# A nanobody interface with an IS110-like transposase domain

The target was a Pseudomonadota protein containing an IS110-like transposase N-terminal domain: MQNVTLIGIDLGKHSFHVHCQDKHGNALLRKKFSRTQLIHFLGSCQAATVVMEACSGAQFMARQIADLGHEPKLIYPQFVRPFVKSNKNDFVDAEAICEAASRPSMRFVKPRRQWPPCIGSGTR

The starting binder was a nanobody: QVQLVESGGGLVQAGGSLRLSCAASRSSLGPIRMGWYRQAPGKQRELVADIAYNGRTDYADSVKGRFTIARDNAKNTAYLQMNSLKPEDTAVYYCNARILSGGYQDLWGQGTQVTVSS

Folding the sequences together gives this model.
């Protein structure tokens, strides 16, 4: 996906709503994915910043995103809420995540570091 | 089911070059991250280089500028070109493949000895 620099992901239970922007903040893509479809989409994307709310499952997803070659960032949900617009479309939260991430003063939750892969016993 | 087929390695004089290859045995794995780790006697295993499915690379500081990792996604194969080899590069080099779709799985090769004599 050309020119995408920022990807906001709204983490649902069974579906993932994605909002992609260029470096100027122009919306380039809005799409709903399953988990498998999301992984394949991100795998085909050039390196970008990928932002999510810090909620259940976000740390595991951030690890996968880093392994796919992207820069994961997490935002506490309370800091996303001021940017949520009306509930008339399914991508409102993903867009709000991108907007929050674009604020100069936004403080991100640090994703957990990846551990080296293991060989044999004593590791994963 | 999935195996890593490693090749390359061996004995080389300081300043020489070697090329390691690692191929995953199946082509339908989805996005995978591939790379090499190395372990010298008495030391912990350390990352040498890895490459994401989208081509983003990461290198240990000790090999930057001398080693280059590349991949061929159609073949699920990674290559490590090792130039300007030094005695301190002597180690067993282990190929790693991390399958990121489905059940997030790490695969390891059996390891390939690289010995750099001076």
């Amino acid at each position: 996906m050309q020119n995408v620099t920022l990807i906001g992901i709204d983490l649902g239970k069974h579906s993932f709503h994605v909002h992609c922007q260029d470096k100027h903040g122009n919306a380039l893509l809005r799409k709903k994915f399953s988990r498998t479809q999301l992984i394949h989409f991100l795998g085909s994307c050039q390196a970008a910043t990928v932002v999510m709310e810090a909620c259940s499952g976000a740390q595991f997803m951030a690890r996968q995103i880093a392994d796919l070659g992207h820069e994961p960032k997490l935002i506490y949900p309370q800091f996303v809420r001021p940017f949520v617009k009306s509930n008339k479309n399914d991508f409102v939260d993903a867009e709000a995540i991108c907007e929050a991430a674009s604020r100069p003063s936004m403080r991100f939750v640090k994703p957990r570091r990846q551990w080296p892969p293991c060989i044999g016993s004593g590791t994963r | 089911q999935v195996q890593l087929v490693e090749s390359g390695g061996g004995l080389v004089q300081a300043g020489g070059s070697l090329r390691l290859s690692c191929a995953a045995s199946r082509s339908s794995l989805g996005p995978i991250r591939m790379g090499w780790y190395r372990q010298a006697p008495g030391k912990q295993r350390e990352l040498v280089a890895d490459i994401a499915y989208n081509g983003r690379t990461d290198y240990a500081d000790s090999v930057k500028g001398r080693f280059t990792i590349a991949r061929d996604n159609a073949k699920n194969t990674a290559y490590l070109q090792m130039n300007s080899l030094k005695p301190e590069d002597t180690a067993v080099y282990y190929c790693n493949a991390r399958i990121l779709s489905g059940g997030y799985q790490d695969l390891w090769g059996q390891g390939t000895q690289v010995t750099v004599s001076s």

The site centred on target Gln64, Asp67 and Leu68, flanked by a helical patch from Thr36 to Gly43 and a loop around Pro117. The binder's three variable loops, CDR1 to CDR3, covered the helices, while its framework and the base of CDR3 met the target loop. Residues are numbered sequentially along each chain, without an antibody numbering scheme. All structures and outcomes were computed, and none was checked by experiment.

## The centre of the site

The first design carried R98I in CDR3. Binder Arg98 had formed a salt bridge with target Asp67 and rested against Pro117. Predicted affinity fell sharply. The complex could not be modelled reliably, but the likely cost was the charge pairing, which a short hydrocarbon side chain cannot supply.

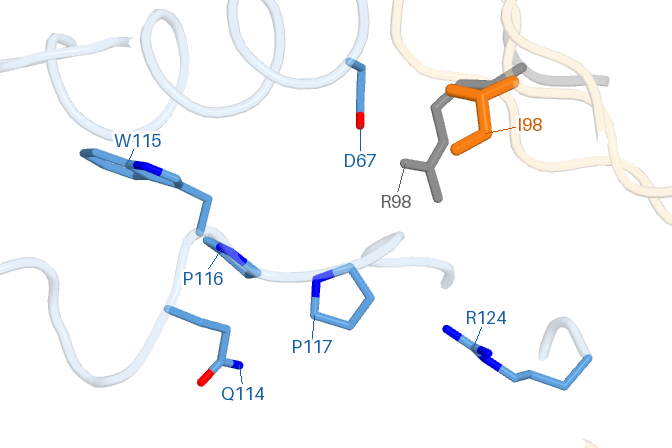
R98I near target Asp67 and Pro117, with the old side chain in gray, the new one in orange and target residues in blue. These views use one predicted model apiece and draw its polar contacts as dashes; the text follows the consensus of the predictions, so the two can differ.

R33D/R98Y replaced the same arginine together with CDR1 Arg33, which had hydrogen-bonded to the backbone of target Asp67. This variant was predicted to bind far worse than the starting design. No dependable binding position emerged. Removing two positive charges and adding a negative one beside an aspartate was plausibly unfavourable.

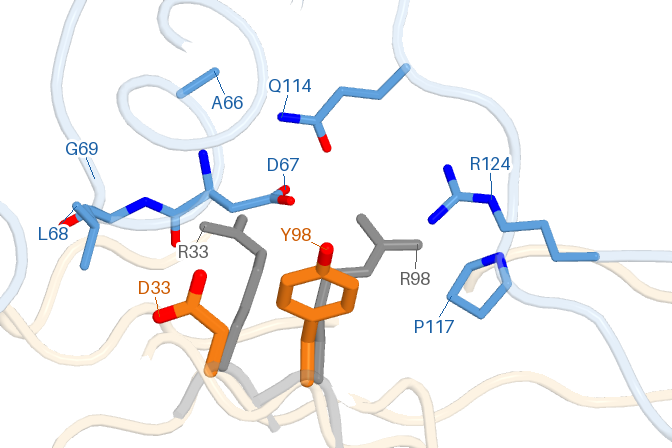
R33D/R98Y laid onto the earlier pose, near target Ala66, Asp67 and Pro117.

## The helix around His40

S101E changed a CDR3 serine that had only grazed target Ile39 and His40. The model indicated a better binder, which became the current lead. Binder Glu101 lay against target Thr36 and hydrogen-bonded to His40, suggesting that the longer polar side chain made better use of this patch than serine had.

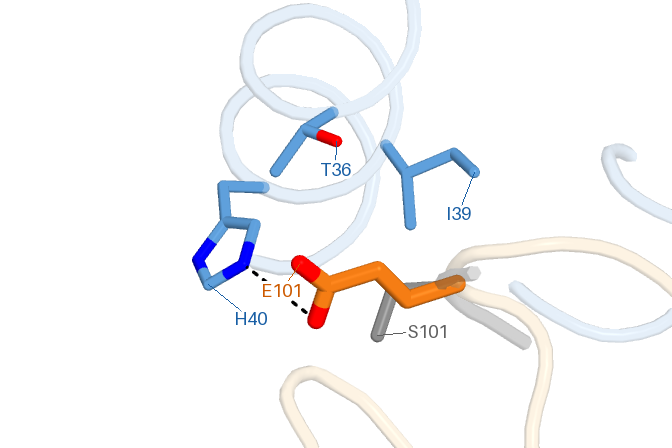
S101E beside target Thr36, Ile39 and His40.

Y53R replaced a CDR2 tyrosine that had rested on target Gly43. With this substitution, predicted binding held about steady, and the lead was unchanged. Binder Arg53 hydrogen-bonded to target His40 and touched Gly43 and Leu68. The binder shifted: its Ile32 met target Asp67 and Leu68, and its Arg33 gained a salt bridge to Asp67, but its Pro31 left Ile39, His40 and Gly43. Gains and losses apparently cancelled.

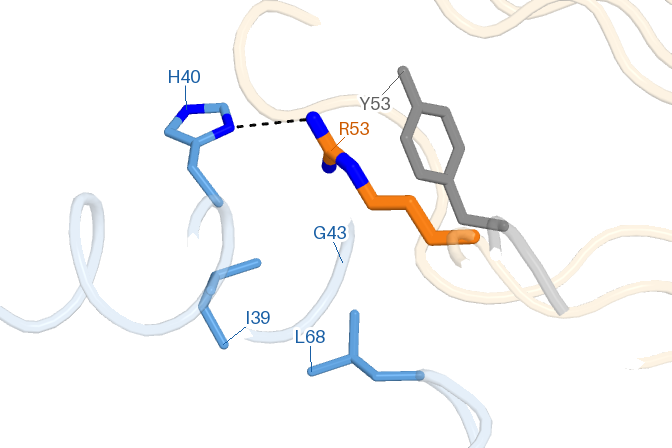
Y53R among target His40, Gly43 and Leu68.

## The surface from Phe60 to Gly69

In R56Q/Y104R/Q105E, binder Arg56 had touched target Gly69, binder Tyr104 had touched Phe60, and binder Gln105 had lacked a consistent partner. The computed verdict was improved binding, and all three substitutions joined Glu101 in the current lead. Gln56 met target Ala47 as well as Gly69. Arg104 lay along target Phe60, Arg63 and Gln64 and formed a salt bridge with Asp67, despite the like charge of Arg63. Glu105 still had no partner, while the backbone of binder Gly103 gained a hydrogen bond to Gln64. The broader contact may have helped, but no substitution could be credited alone.

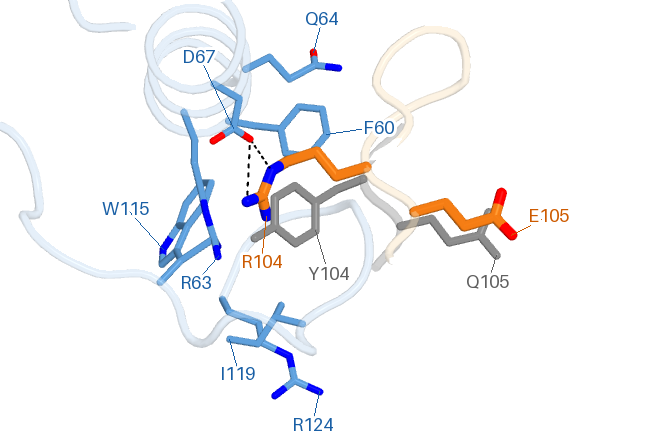
Y104R and Q105E with target Phe60, Arg63, Gln64 and Asp67.

R33M/L100A altered two central binder residues. Arg33 had hydrogen-bonded to the target backbone at Ala66 and Asp67, while Leu100 had covered Asp67 and Leu68 and bonded to Gln64 through its own backbone. Modelled binding was much weaker than that of the current lead, with no reliable placement. Methionine lacks arginine's hydrogen-bond donors and alanine lacks leucine's bulk, so either loss could have mattered.

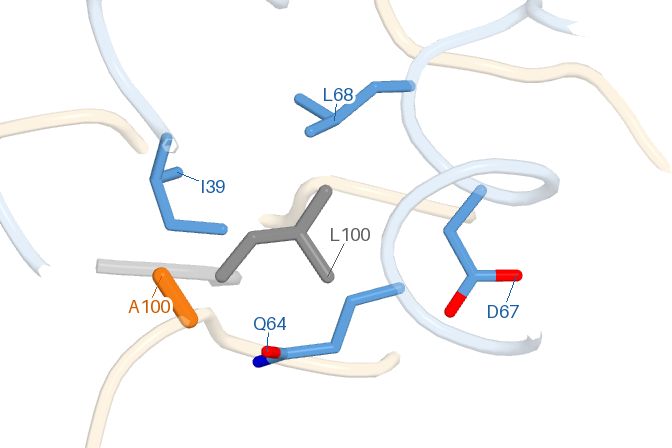
L100A near target Ile39, Gln64, Asp67 and Leu68.

R98Y, now made alone, replaced the binder arginine paired with target Asp67. Predicted affinity dropped steeply. Tyr98 found no lasting contact, and the damage spread: binder Arg33 lost its bond to target Ala66, binder Tyr37 left Pro117, and binder Arg104 lost its salt bridge. Arg98 therefore seemed to steady the surrounding interface as well as pairing charges.

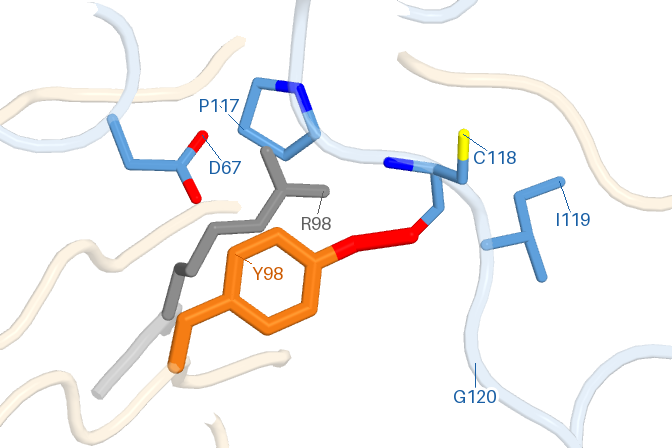
R98Y with target Asp67 and the loop from Pro117 to Gly120.

R33L/N54L/G103N changed three hydrogen-bonding binder residues. Arg33 had engaged the target backbone at Ala66 and Asp67, Asn54 had done so at Cys45 and Leu68, and the backbone of Gly103 had engaged Gln64. The variant was expected to bind worse than the lead. In a shifted pose, Leu33 touched target Asp67, Leu54 settled among Ala47 and Leu68 to His70, and Asn103 merely brushed Phe60. The added hydrophobic contact and new backbone bonds from binder positions 53 and 54 apparently did not repay the lost hydrogen bonds.

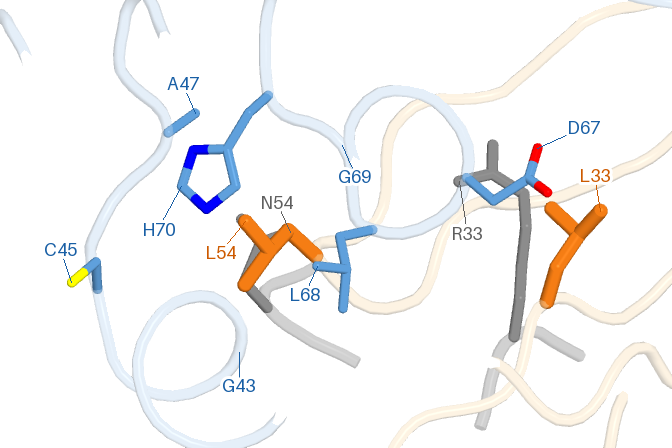
N54L and R33L near target Cys45, Ala47, Asp67 and Leu68.

## Across the two helices

In P31Y/R104N, binder Pro31 had nestled among target Ile39, His40, Gly43 and Leu68, and binder Arg104 had spanned Phe60 to Asp67. The prediction pointed to a much poorer binder. Tyr31 hydrogen-bonded to target His40 but no longer met Ile39, and Asn104 made no persistent contact. Binder Tyr53 and Glu101 also lost packing against the Thr36 to Gly43 patch. The large ring may have crowded that helix, although the losses at position 104 offered another explanation.

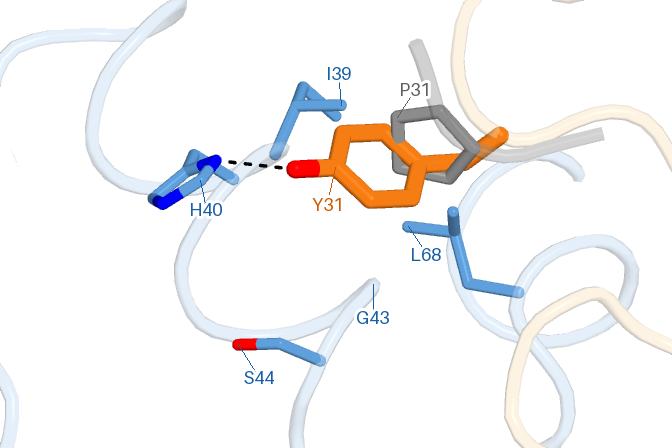
P31Y among target Ile39, His40, Gly43 and Leu68.

A52L/R98I/L100I changed binder Ala52, which had skimmed target Asp67 to Gly69, along with the salt-bridging Arg98 and the Leu100 that covered Asp67 and Leu68. Introducing them gave far looser predicted binding. Ile100 kept leucine's contacts, Leu52 remained marginal, and Ile98 scarcely reached target Asp67. The pose moved, giving binder Glu101 a hydrogen bond to Thr36 but detaching binder Arg33 from Ala66 and Asp67. Given its earlier result alone, R98I was the likeliest cause.

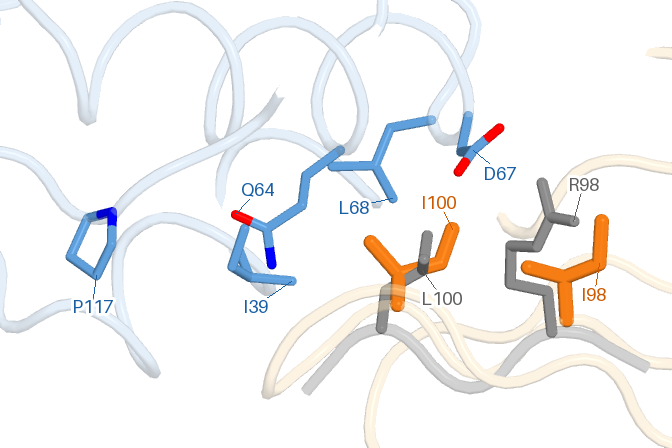
L100I and R98I near target Gln64, Asp67, Leu68 and Pro117.

G30H/R98W/L100H put aromatic rings at binder Gly30, previously just within reach of target His40, and at the same two CDR3 positions over Asp67. The computed verdict was greatly worsened binding. No trustworthy pose was available to explain it, though a lost salt bridge and crowding at the centre were both plausible.

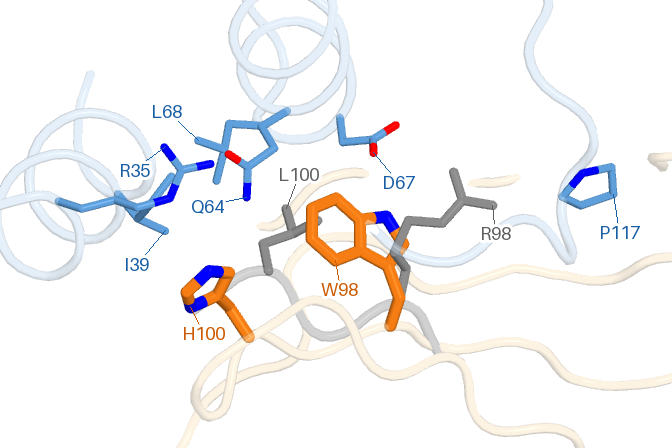
L100H and R98W laid onto the earlier pose, near target Gln64, Asp67 and Leu68.

P31T/R33M/N54Y replaced the binder proline touching both helices and the arginine and asparagine that bonded to the target backbone. Expected binding was far weaker than that of the current lead. The binder could not be placed with confidence. As with R33L/N54L/G103N, the loss of well-positioned hydrogen-bond donors may have contributed.

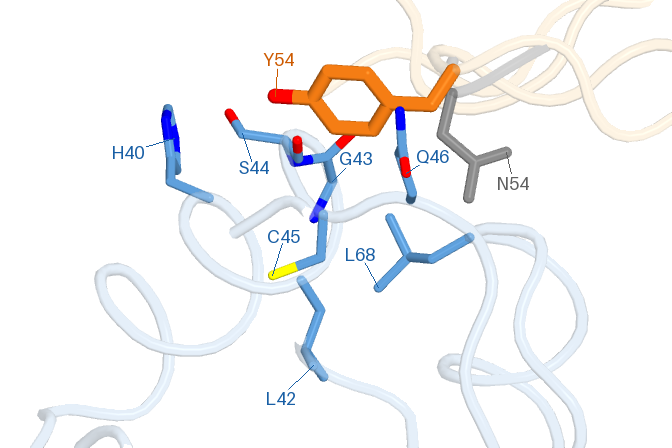
N54Y laid onto the earlier pose, near target Gly43, Cys45 and Leu68.

## The CDR3 edge near Thr36

P31N/E101V changed binder Pro31 again, together with Glu101, which had touched target Thr36 and hydrogen-bonded to His40. The model suggested a poorer binder. Asn31 bonded to the backbone of target Ile39 and still touched Leu68, but lacked proline's other packing. Val101 made only glancing contact, and binder Gly103 lost its bond to Gln64. A looser fit against the His40 helix was a reasonable explanation.

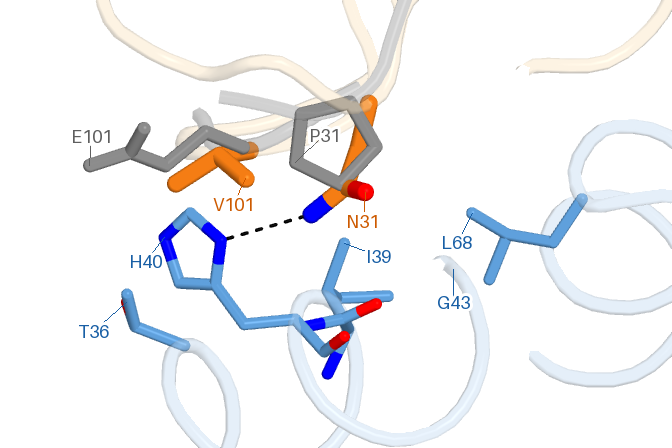
P31N/E101V beside target Thr36, Ile39, His40 and Leu68.

E101T/R104T replaced the binder glutamate bonded to target His40 and the arginine that paired with Asp67 close to Arg63. Introducing the threonines tightened predicted binding, and both were carried into the current lead. Thr101 only brushed target Thr36, Ile39 and His40, while Thr104 hydrogen-bonded to Gln64. The sparser contacts did not readily explain the gain, although relief of repulsion from target Arg63 may have contributed. In this combination, neither charged side chain was needed.

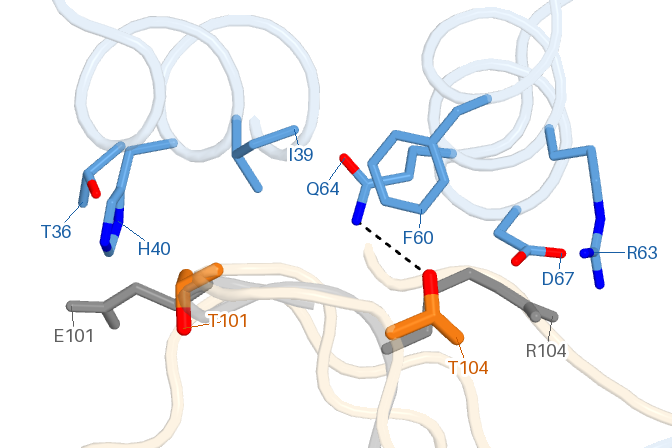
E101T/R104T with target Thr36, His40, Arg63, Gln64 and Asp67.

## Around Asp67 and Gly43

R33G/R98M changed both binder arginines at target Asp67, one bonded to its backbone and the other paired with its side chain. Predicted affinity went far down, and no credible pose resulted. Methionine retains much of arginine's length but none of its charge, consistent with a need for charge at position 98, although Gly33 confounded the comparison.

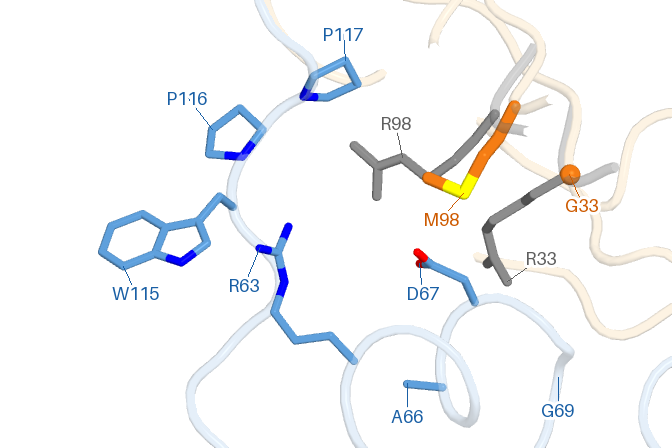
R33G/R98M laid onto the earlier pose, near target Ala66, Asp67 and Pro117.

Y53W enlarged the binder ring resting on target Gly43. This variant was predicted to bind much worse than the lead. Trp53 hydrogen-bonded to the Gly43 backbone and reached Leu68, while binder Arg33 gained a salt bridge to Asp67. However, binder Pro31 left Gly43, binder Ala52 left Leu68, and binder Asn54 traded its bond to Cys45 for one to Gly69. Since flexible arginine had been tolerated here, the rigid, bulky indole may have displaced its neighbours more harmfully, though the contacts did not account for so large a fall.

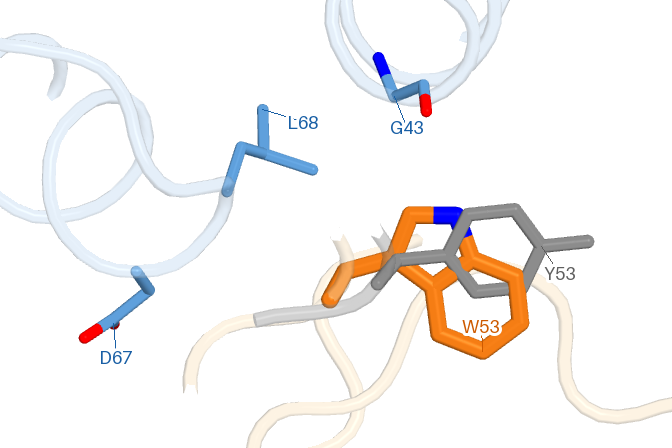
Y53W beside target Gly43, Asp67 and Leu68.

## The interface as a whole

The best design was the lead produced by E101T/R104T. It differed from the start by R56Q/S101T/Y104T/Q105E and was predicted to bind far better, with a confidently modelled interface.

Its sequence was: QVQLVESGGGLVQAGGSLRLSCAASRSSLGPIRMGWYRQAPGKQRELVADIAYNGQTDYADSVKGRFTIARDNAKNTAYLQMNSLKPEDTAVYYCNARILTGGTEDLWGQGTQVTVSS

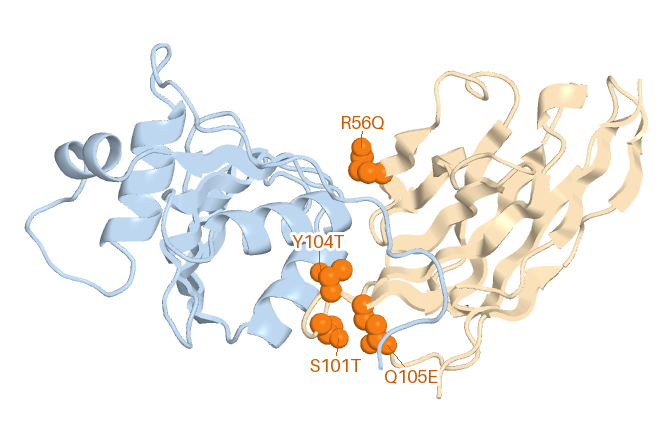
The final complex, with the target in pale blue, the binder in pale orange and side chains that differ from the start as orange spheres.

The predictions favoured a binder organised around target Asp67. The clearest preference was for a salt-bridging arginine at binder position 98, where isoleucine and tyrosine were each very costly alone. They also favoured keeping binder Arg33 and Asn54 as hydrogen-bond partners for the target backbone, and Pro31 and Leu100 as nonpolar packing around Leu68, although these four were changed only in combinations. Binder Tyr37, Arg45, Asn96, Asp106 and Trp108 met the Pro117 loop and were never varied.

The predicted gains came at the edges, ending with neutral polar side chains at binder positions 56, 101 and 104, alongside a Glu105 whose contribution was unknown. The predictions argued against tryptophan at position 53, against stripping the central arginines from target Asp67, and against exchanging side chains that hydrogen-bond to the target backbone for hydrophobic bulk.